Biochemist: The target is a zinc/iron-chelating domain-containing protein from the Bacillus cereus group.

Target sequence: MKYRNNIDWLIQSIENEMRFEYGDLFEPTRNDECPCGSGVKYKKCHMNSNVTWRKVDNNFYDGKSLYENIRLKKELLDTLLDIVSHLKENTTISEEKGLDLLDDLSKSLDQVYKQLQKNAPCKKGCIACCFQPINIARIEESRIKNKLTKDIKKNINKNHQETKKRNKISIPQINKDSSRMRYAEPCPMLDIDNKKCAVYDNRPFSCRTYFVANSPELCNMYDGKVTIYKNQVYQDLVAMVLALIDETVFGYFELTTLQESFYRKKTFFTKLKNLL

Starting minibinder sequence: MKAIIQLSIQGKERVRTFDLDNLEQRAQAFFIIRSLPFNENDDAVKFLFGDEDIDPYAEDLRLRVEFR

Backbone model:
Amino acid sequence: MKYRNNIDWLIQSIENEMRFEYGDLFEPTRNDECPCGSGVKYKKCHMNSNVTWRKVDNNFYDGKSLYENIRLKKELLDTLLDIVSHLKENTTISEEKGLDLLDDLSKSLDQVYKQLQKNAPCKKGCIACCFQPINIARIEESRIKNKLTKDIKKNINKNHQETKKRNKISIPQINKDSSRMRYAEPCPMLDIDNKKCAVYDNRPFSCRTYFVANSPELCNMYDGKVTIYKNQVYQDLVAMVLALIDETVFGYFELTTLQESFYRKKTFFTKLKNLL
Amino acid sequence: MKAIIQLSIQGKERVRTFDLDNLEQRAQAFFIIRSLPFNENDDAVKFLFGDEDIDPYAEDLRLRVEFR
Repeated sequence: MKYRNNIDWLIQSIENEMRFEYGDLFEPTRNDECPCGSGVKYKKCHMNSNVTWRKVDNNFYDGKSLYENIRLKKELLDTLLDIVSHLKENTTISEEKGLDLLDDLSKSLDQVYKQLQKNAPCKKGCIACCFQPINIARIEESRIKNKLTKDIKKNINKNHQETKKRNKISIPQINKDSSRMRYAEPCPMLDIDNKKCAVYDNRPFSCRTYFVANSPELCNMYDGKVTIYKNQVYQDLVAMVLALIDETVFGYFELTTLQESFYRKKTFFTKLKNLL
Repeated sequence: MKAIIQLSIQGKERVRTFDLDNLEQRAQAFFIIRSLPFNENDDAVKFLFGDEDIDPYAEDLRLRVEFR
């Protein structure tokens, strides 16, 4: 028996979310700054786009409000439903098909999060969050492996050698003055010198959805207390669909970190036959 | 239906079996499954390892979920 035996429950959960009626819609006026975060007046941005808005945070970074584009949310939910419906009818799929589904999901997720992130302090060239372990599913690992070039592999080796040189002391000994970039293991895919992700278009979901809601200067501190934006509905549903893709392609759902997968030779789990 | 969840971190391992026909156990299993892909490790690792001194963000984290 497989995770897929809960597929009808997952379909019902997605459909319930699609049918949810919001009671607190935001109605911009013509001269309001567009809720999308562009900085442009609504009449020159989204006024004629047939978009409905909902305020989801009234005290976001720098005192700004954060708005949800409900059309983009429903397009994401429809993408999730299409994927799950396909997987309901297809009990196994090729790795190539699994990668196509992951790309469809990633594109739809990006549409939602690109809009949400417009008011965030996270900018291109900020790399602090790339100095932490990053969990990836097996299908996400496969996507990144398919995009490795000779130059990216050279960058992975460079980052790995820097990791071996770093002082590896326990977290309680690193105290408040410690820099995350000095002591933590960098993401293998981070181009440190150019301050960019070498596989940006193929990032795992955790990187696509991560942005801070408070003081960005705390992101570089090893024990910094950042607040991240969370939308539990998106994350719950997307994580369950990701797990279903992994299981349908590989026979099980598996996570590792980018650091374990690309810096170190890993040992696969032995199949758990004796527990059956 | 059952979910068999195996988590390894800092050289330690836990294997837990969840009865998905039990609503509480299903919610626990799905909490773990939905948390870790978004790097929300703290409570999931604490749930599986209890009072052990585990850094939930150790780089050697591995999770496998097998449905039966």

Every structure and binding outcome here comes from computation rather than experiment.

The first step is L36H, in the binder's first helix. What happens?

Structural biologist: Predicted binding is weaker. L36 rests against target L255 and makes a backbone hydrogen bond to target N135. With histidine, the binder cannot be placed reliably, perhaps because a polar ring suits that hydrophobic neighbor less well.

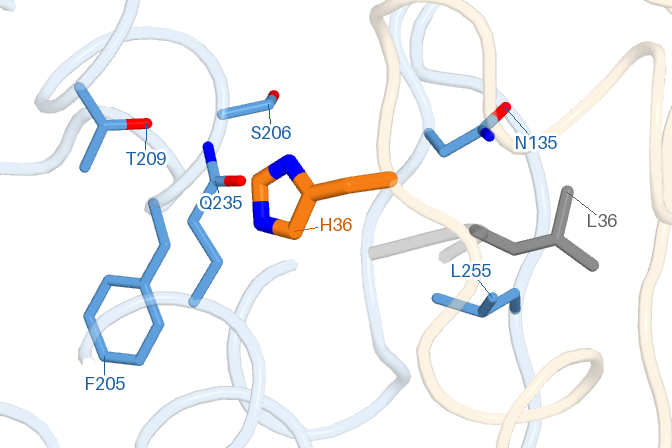
L36H overlaid on the starting pose, with the old side chain gray, the new one orange and target residues, including N135 and L255, blue. Only one of the repeated predictions is pictured each time, with dashes for its possible hydrogen bonds; the text follows the consensus of the predictions, so the two can differ.

Biochemist: What about L61N, in a binder loop?

Structural biologist: It is expected to be a far weaker binder. L61 only grazes target N135, L255, T256 and T257, yet asparagine leaves no dependable binding arrangement. The leucine may help shape the loop.

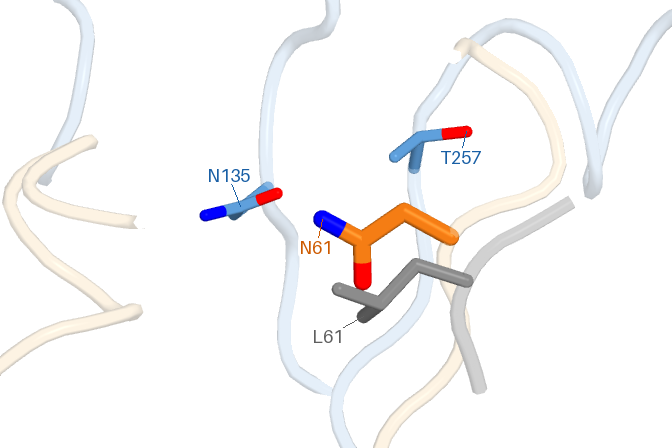
L61N beside target N135 and T257.

Biochemist: And L63N, in the binder's third strand?

Structural biologist: Predicted binding is much weaker. L63 packs against target L255, and their backbones share a hydrogen bond. The variant's placement is uncertain, suggesting that this strand pairing needs hydrophobic support.

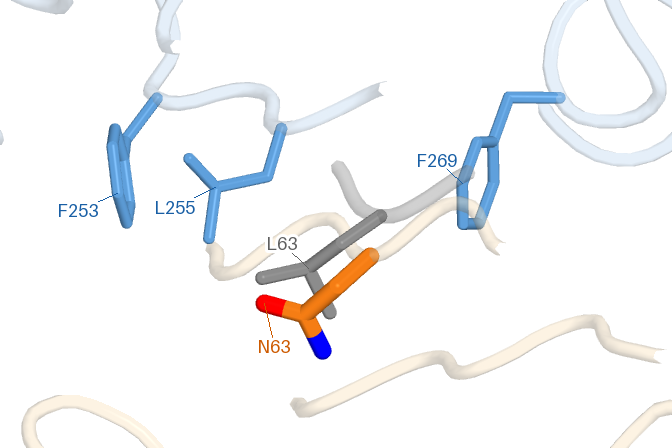
L63N with target F253, L255 and F269.

Biochemist: How does L63K compare with the baseline, our best design so far?

Structural biologist: Again, predicted binding is far weaker. No trustworthy complex replaces the pairing with target L255. Lysine has a long hydrocarbon stem, but its charged tip probably fits poorly here.

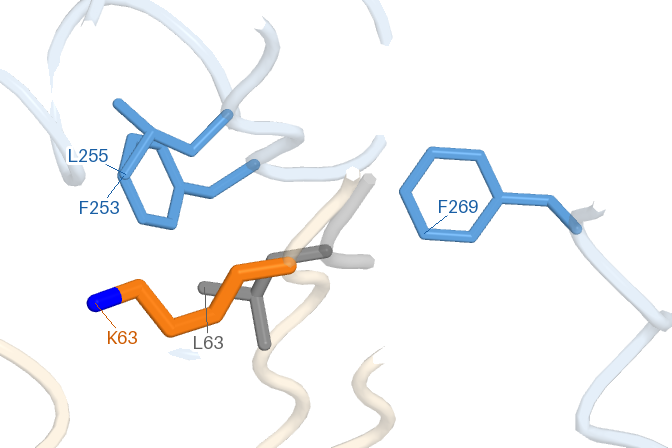
L63K with target F253, L255 and F269.

Biochemist: Back in the loop, what does L61E do?

Structural biologist: It makes predicted binding much weaker. Leucine's light contacts give way to an unresolved arrangement. Neutral and charged polar replacements both fare badly, which points to a need for hydrophobic character.

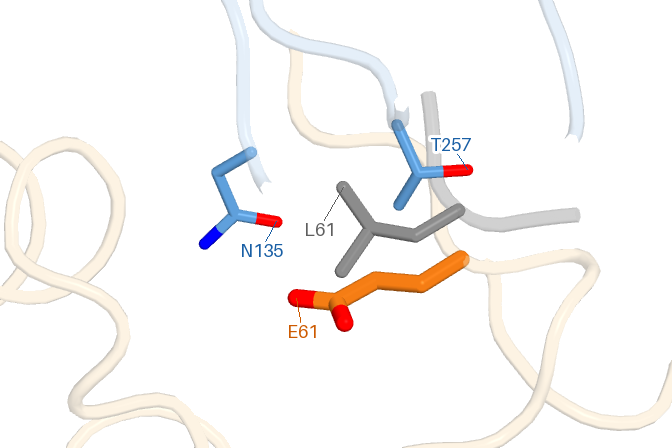
L61E near target N135 and T257.

Biochemist: What about A58L, in the same loop?

Structural biologist: That variant is expected to be a far weaker binder. A58 just brushes target P133 and T257, and with leucine there is no convincing docking. The loop may lack room for a larger side chain.

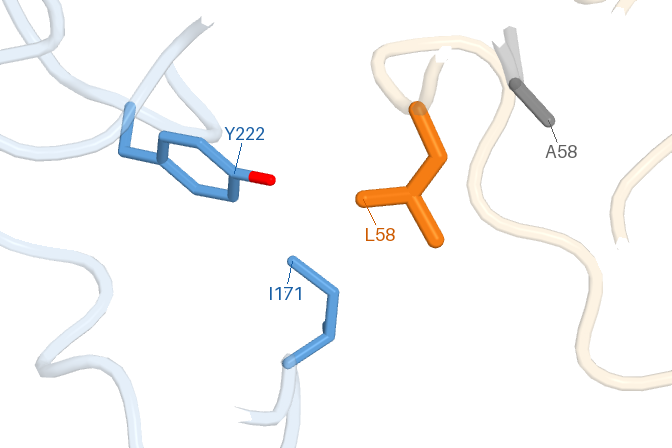
A58L with target I171 and Y222.

Biochemist: And the nearby mutation D60Y?

Structural biologist: Predicted binding is much weaker, so the starting design remains the baseline. D60 scarcely meets target E260, and the tyrosine variant has no reliable placement. Aspartate may support the loop's turn, but the contacts do not settle that.

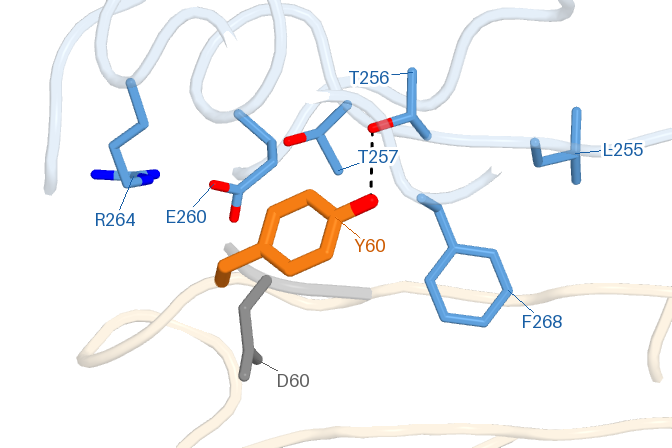
D60Y among target T257, E260, R264 and F268.

Biochemist: How does E13T, in the binder's second strand, fare?

Structural biologist: Predicted binding is far stronger, and this becomes the baseline. E13 skims target F269, while threonine has no consistent target partner. Binder Q6 and S8 also lose contact with target F269, and binder M1 with target M1. These contacts do not explain the gain, though threonine's preference for strands might steady the fold.

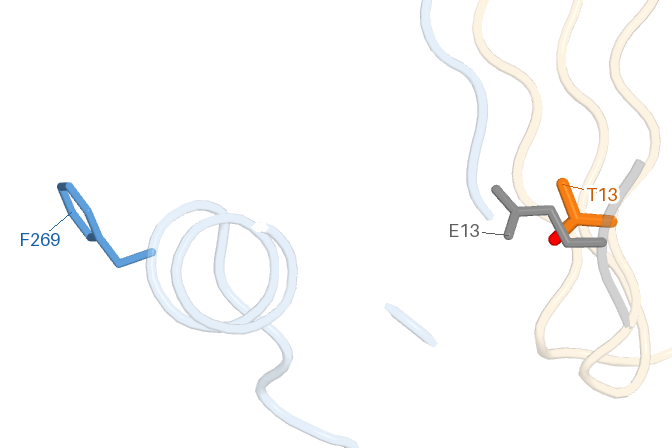
E13T beside target F269.

Biochemist: With E13T kept, what does F30I do in the first helix?

Structural biologist: It is expected to be a stronger binder, so F30I is carried forward too. Phenylalanine lies against target W9 and M240; isoleucine keeps both and adds target D236. Binder R26, R34 and L36 gain packing against target W9, Q235 and L255, respectively. The smaller side chain may let the helix settle more snugly.

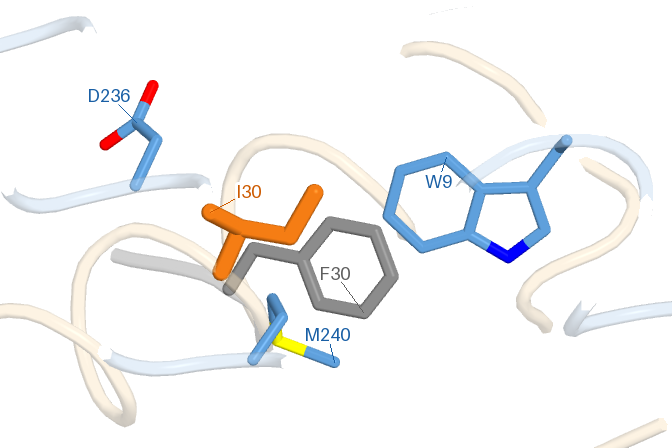
F30I with target W9, D236 and M240.

Biochemist: One helical turn along, what about I33M?

Structural biologist: Predicted binding is far weaker. Both residues contact target M240 and F253. Elsewhere, binder E59 gains a hydrogen bond to the backbone of target E185, but binder P37, R62 and L63 lose packing against target L242, T256 and F253, respectively. The longer, more flexible methionine may disturb the surrounding fit.

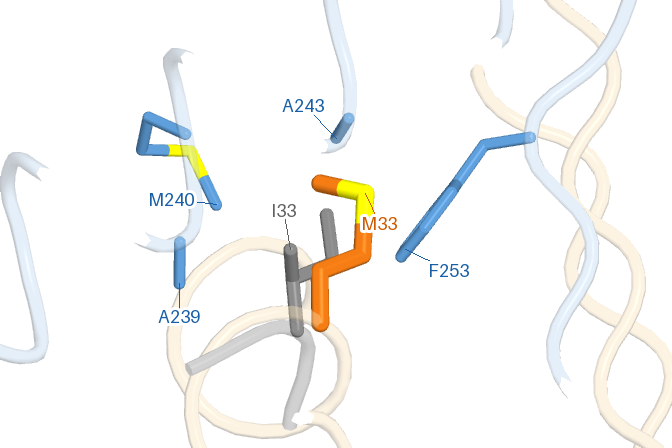
I33M among target A239, M240, A243 and F253.

Biochemist: And P37T, further along that helix?

Structural biologist: This step makes predicted binding much stronger and joins the baseline. Proline contacts target L242 and L255 and shares a backbone hydrogen bond with target S206; threonine instead sits against target A239. Binder M1, F38 and N39 gain packing with target I7, F205 and I134, respectively. Binder L36 and R62 lose theirs with target L255 and T256, and binder E40 loses a hydrogen bond to target Q235. Removing proline's backbone constraint may help its neighbors seat better.

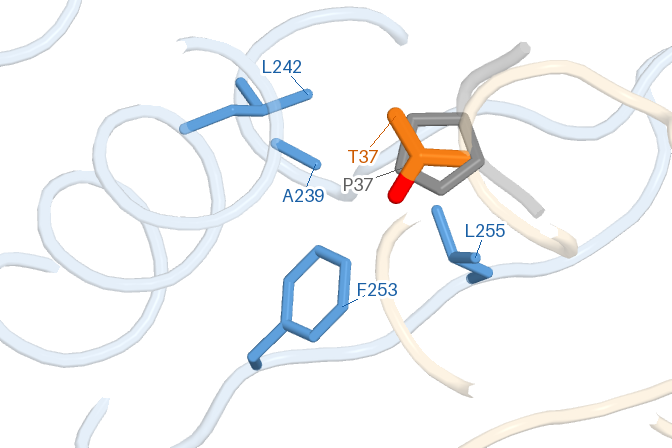
P37T with target A239, L242, F253 and L255.

Biochemist: What comes of R64Y, in the third strand?

Structural biologist: Predicted binding is about the same, so the baseline keeps arginine. Either side chain leans on target Y252. Binder M1, I33 and F67 lose contacts with target I7, A239 and M240, respectively, at no evident cost.

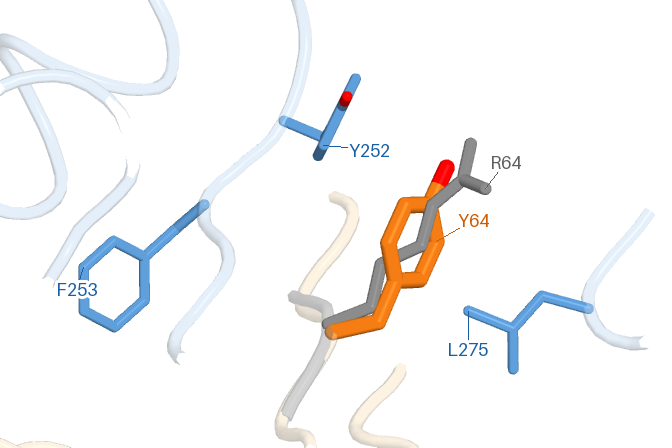
R64Y near target Y252, F253 and L275.

Biochemist: How does L63K behave on the current baseline?

Structural biologist: It is still expected to be a far weaker binder. Here leucine packs against target F253 and L255 and pairs with the latter's backbone. Lysine again leaves the complex uncertain, so the retained mutations apparently cannot compensate.

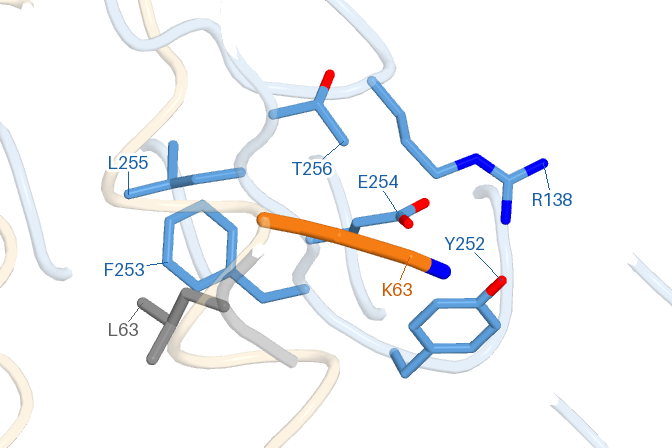
L63K overlaid on the baseline pose, near target F253, E254 and L255.

Biochemist: What about T37S, back in the first helix?

Structural biologist: Predicted binding is essentially unchanged, and threonine stays. Serine trades packing against target A239 for glancing contacts with it and with target N135, S206, F253 and L255. That suggests the earlier gain owes more to replacing proline than to threonine's methyl group.

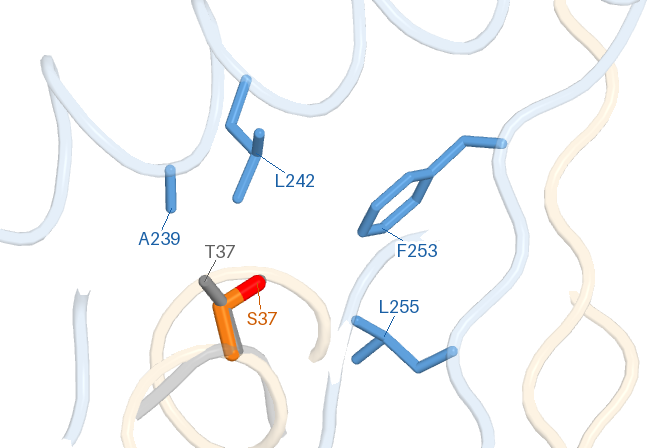
T37S with target A239, L242, F253 and L255.

Biochemist: And R64V in the third strand?

Structural biologist: It is expected to bind about as well as the baseline, which stands. Valine preserves the contact with target Y252, while binder R62 shifts its packing from target E254 to T256. Binder position 64 seems not to need a charge.

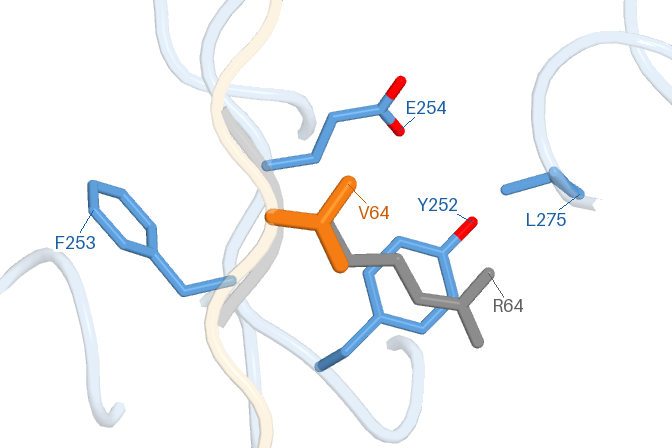
R64V near target Y252, F253, E254 and L275.

Biochemist: Which design is best overall?

Structural biologist: E13T+F30I+P37T, whose predicted binding is far stronger than the starting design's.

Its sequence: MKAIIQLSIQGKTRVRTFDLDNLEQRAQAIFIIRSLTFNENDDAVKFLFGDEDIDPYAEDLRLRVEFR

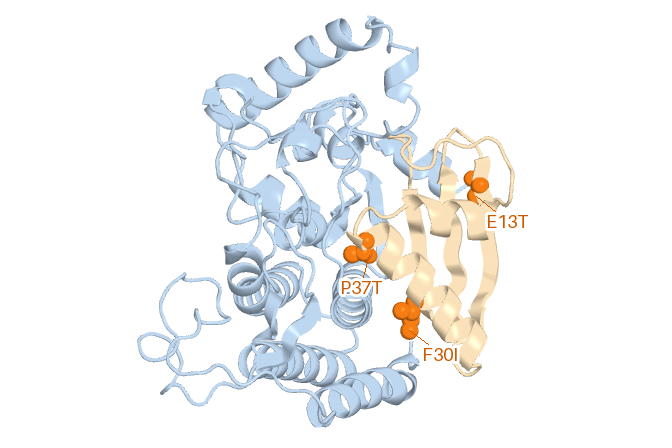
The whole final complex, with the target pale blue, the binder pale orange and the side chains of E13T+F30I+P37T as orange spheres.

Biochemist: So what does this target want from a binder?

Structural biologist: The predictions favor a closely fitted hydrophobic helix face beside a paired strand. On the helix, they prefer isoleucine to phenylalanine at binder position 30, against target W9 and M240, and to methionine at 33, against target M240 and F253. Position 37 does well with threonine or serine. On the strand, binder L63 and V65 pair with target L255 and F253, while position 64 accepts arginine, tyrosine or valine.

In the modelled interface, binder F38 also packs against target F205 and V238, binder N39 hydrogen-bonds to the backbone of target P133 and N135, and binder R34, E40, E59 and R62 form salt bridges with target D236, K230, R264 and E254, respectively. No step tests those side chains, or binder V65.

Even lightly contacting binder positions matter, with the predictions favoring T13, A58, D60 and L61. They argue against histidine at 36, proline at 37, bulky replacements at 58 or 60, and polar or charged side chains at 61 or 63.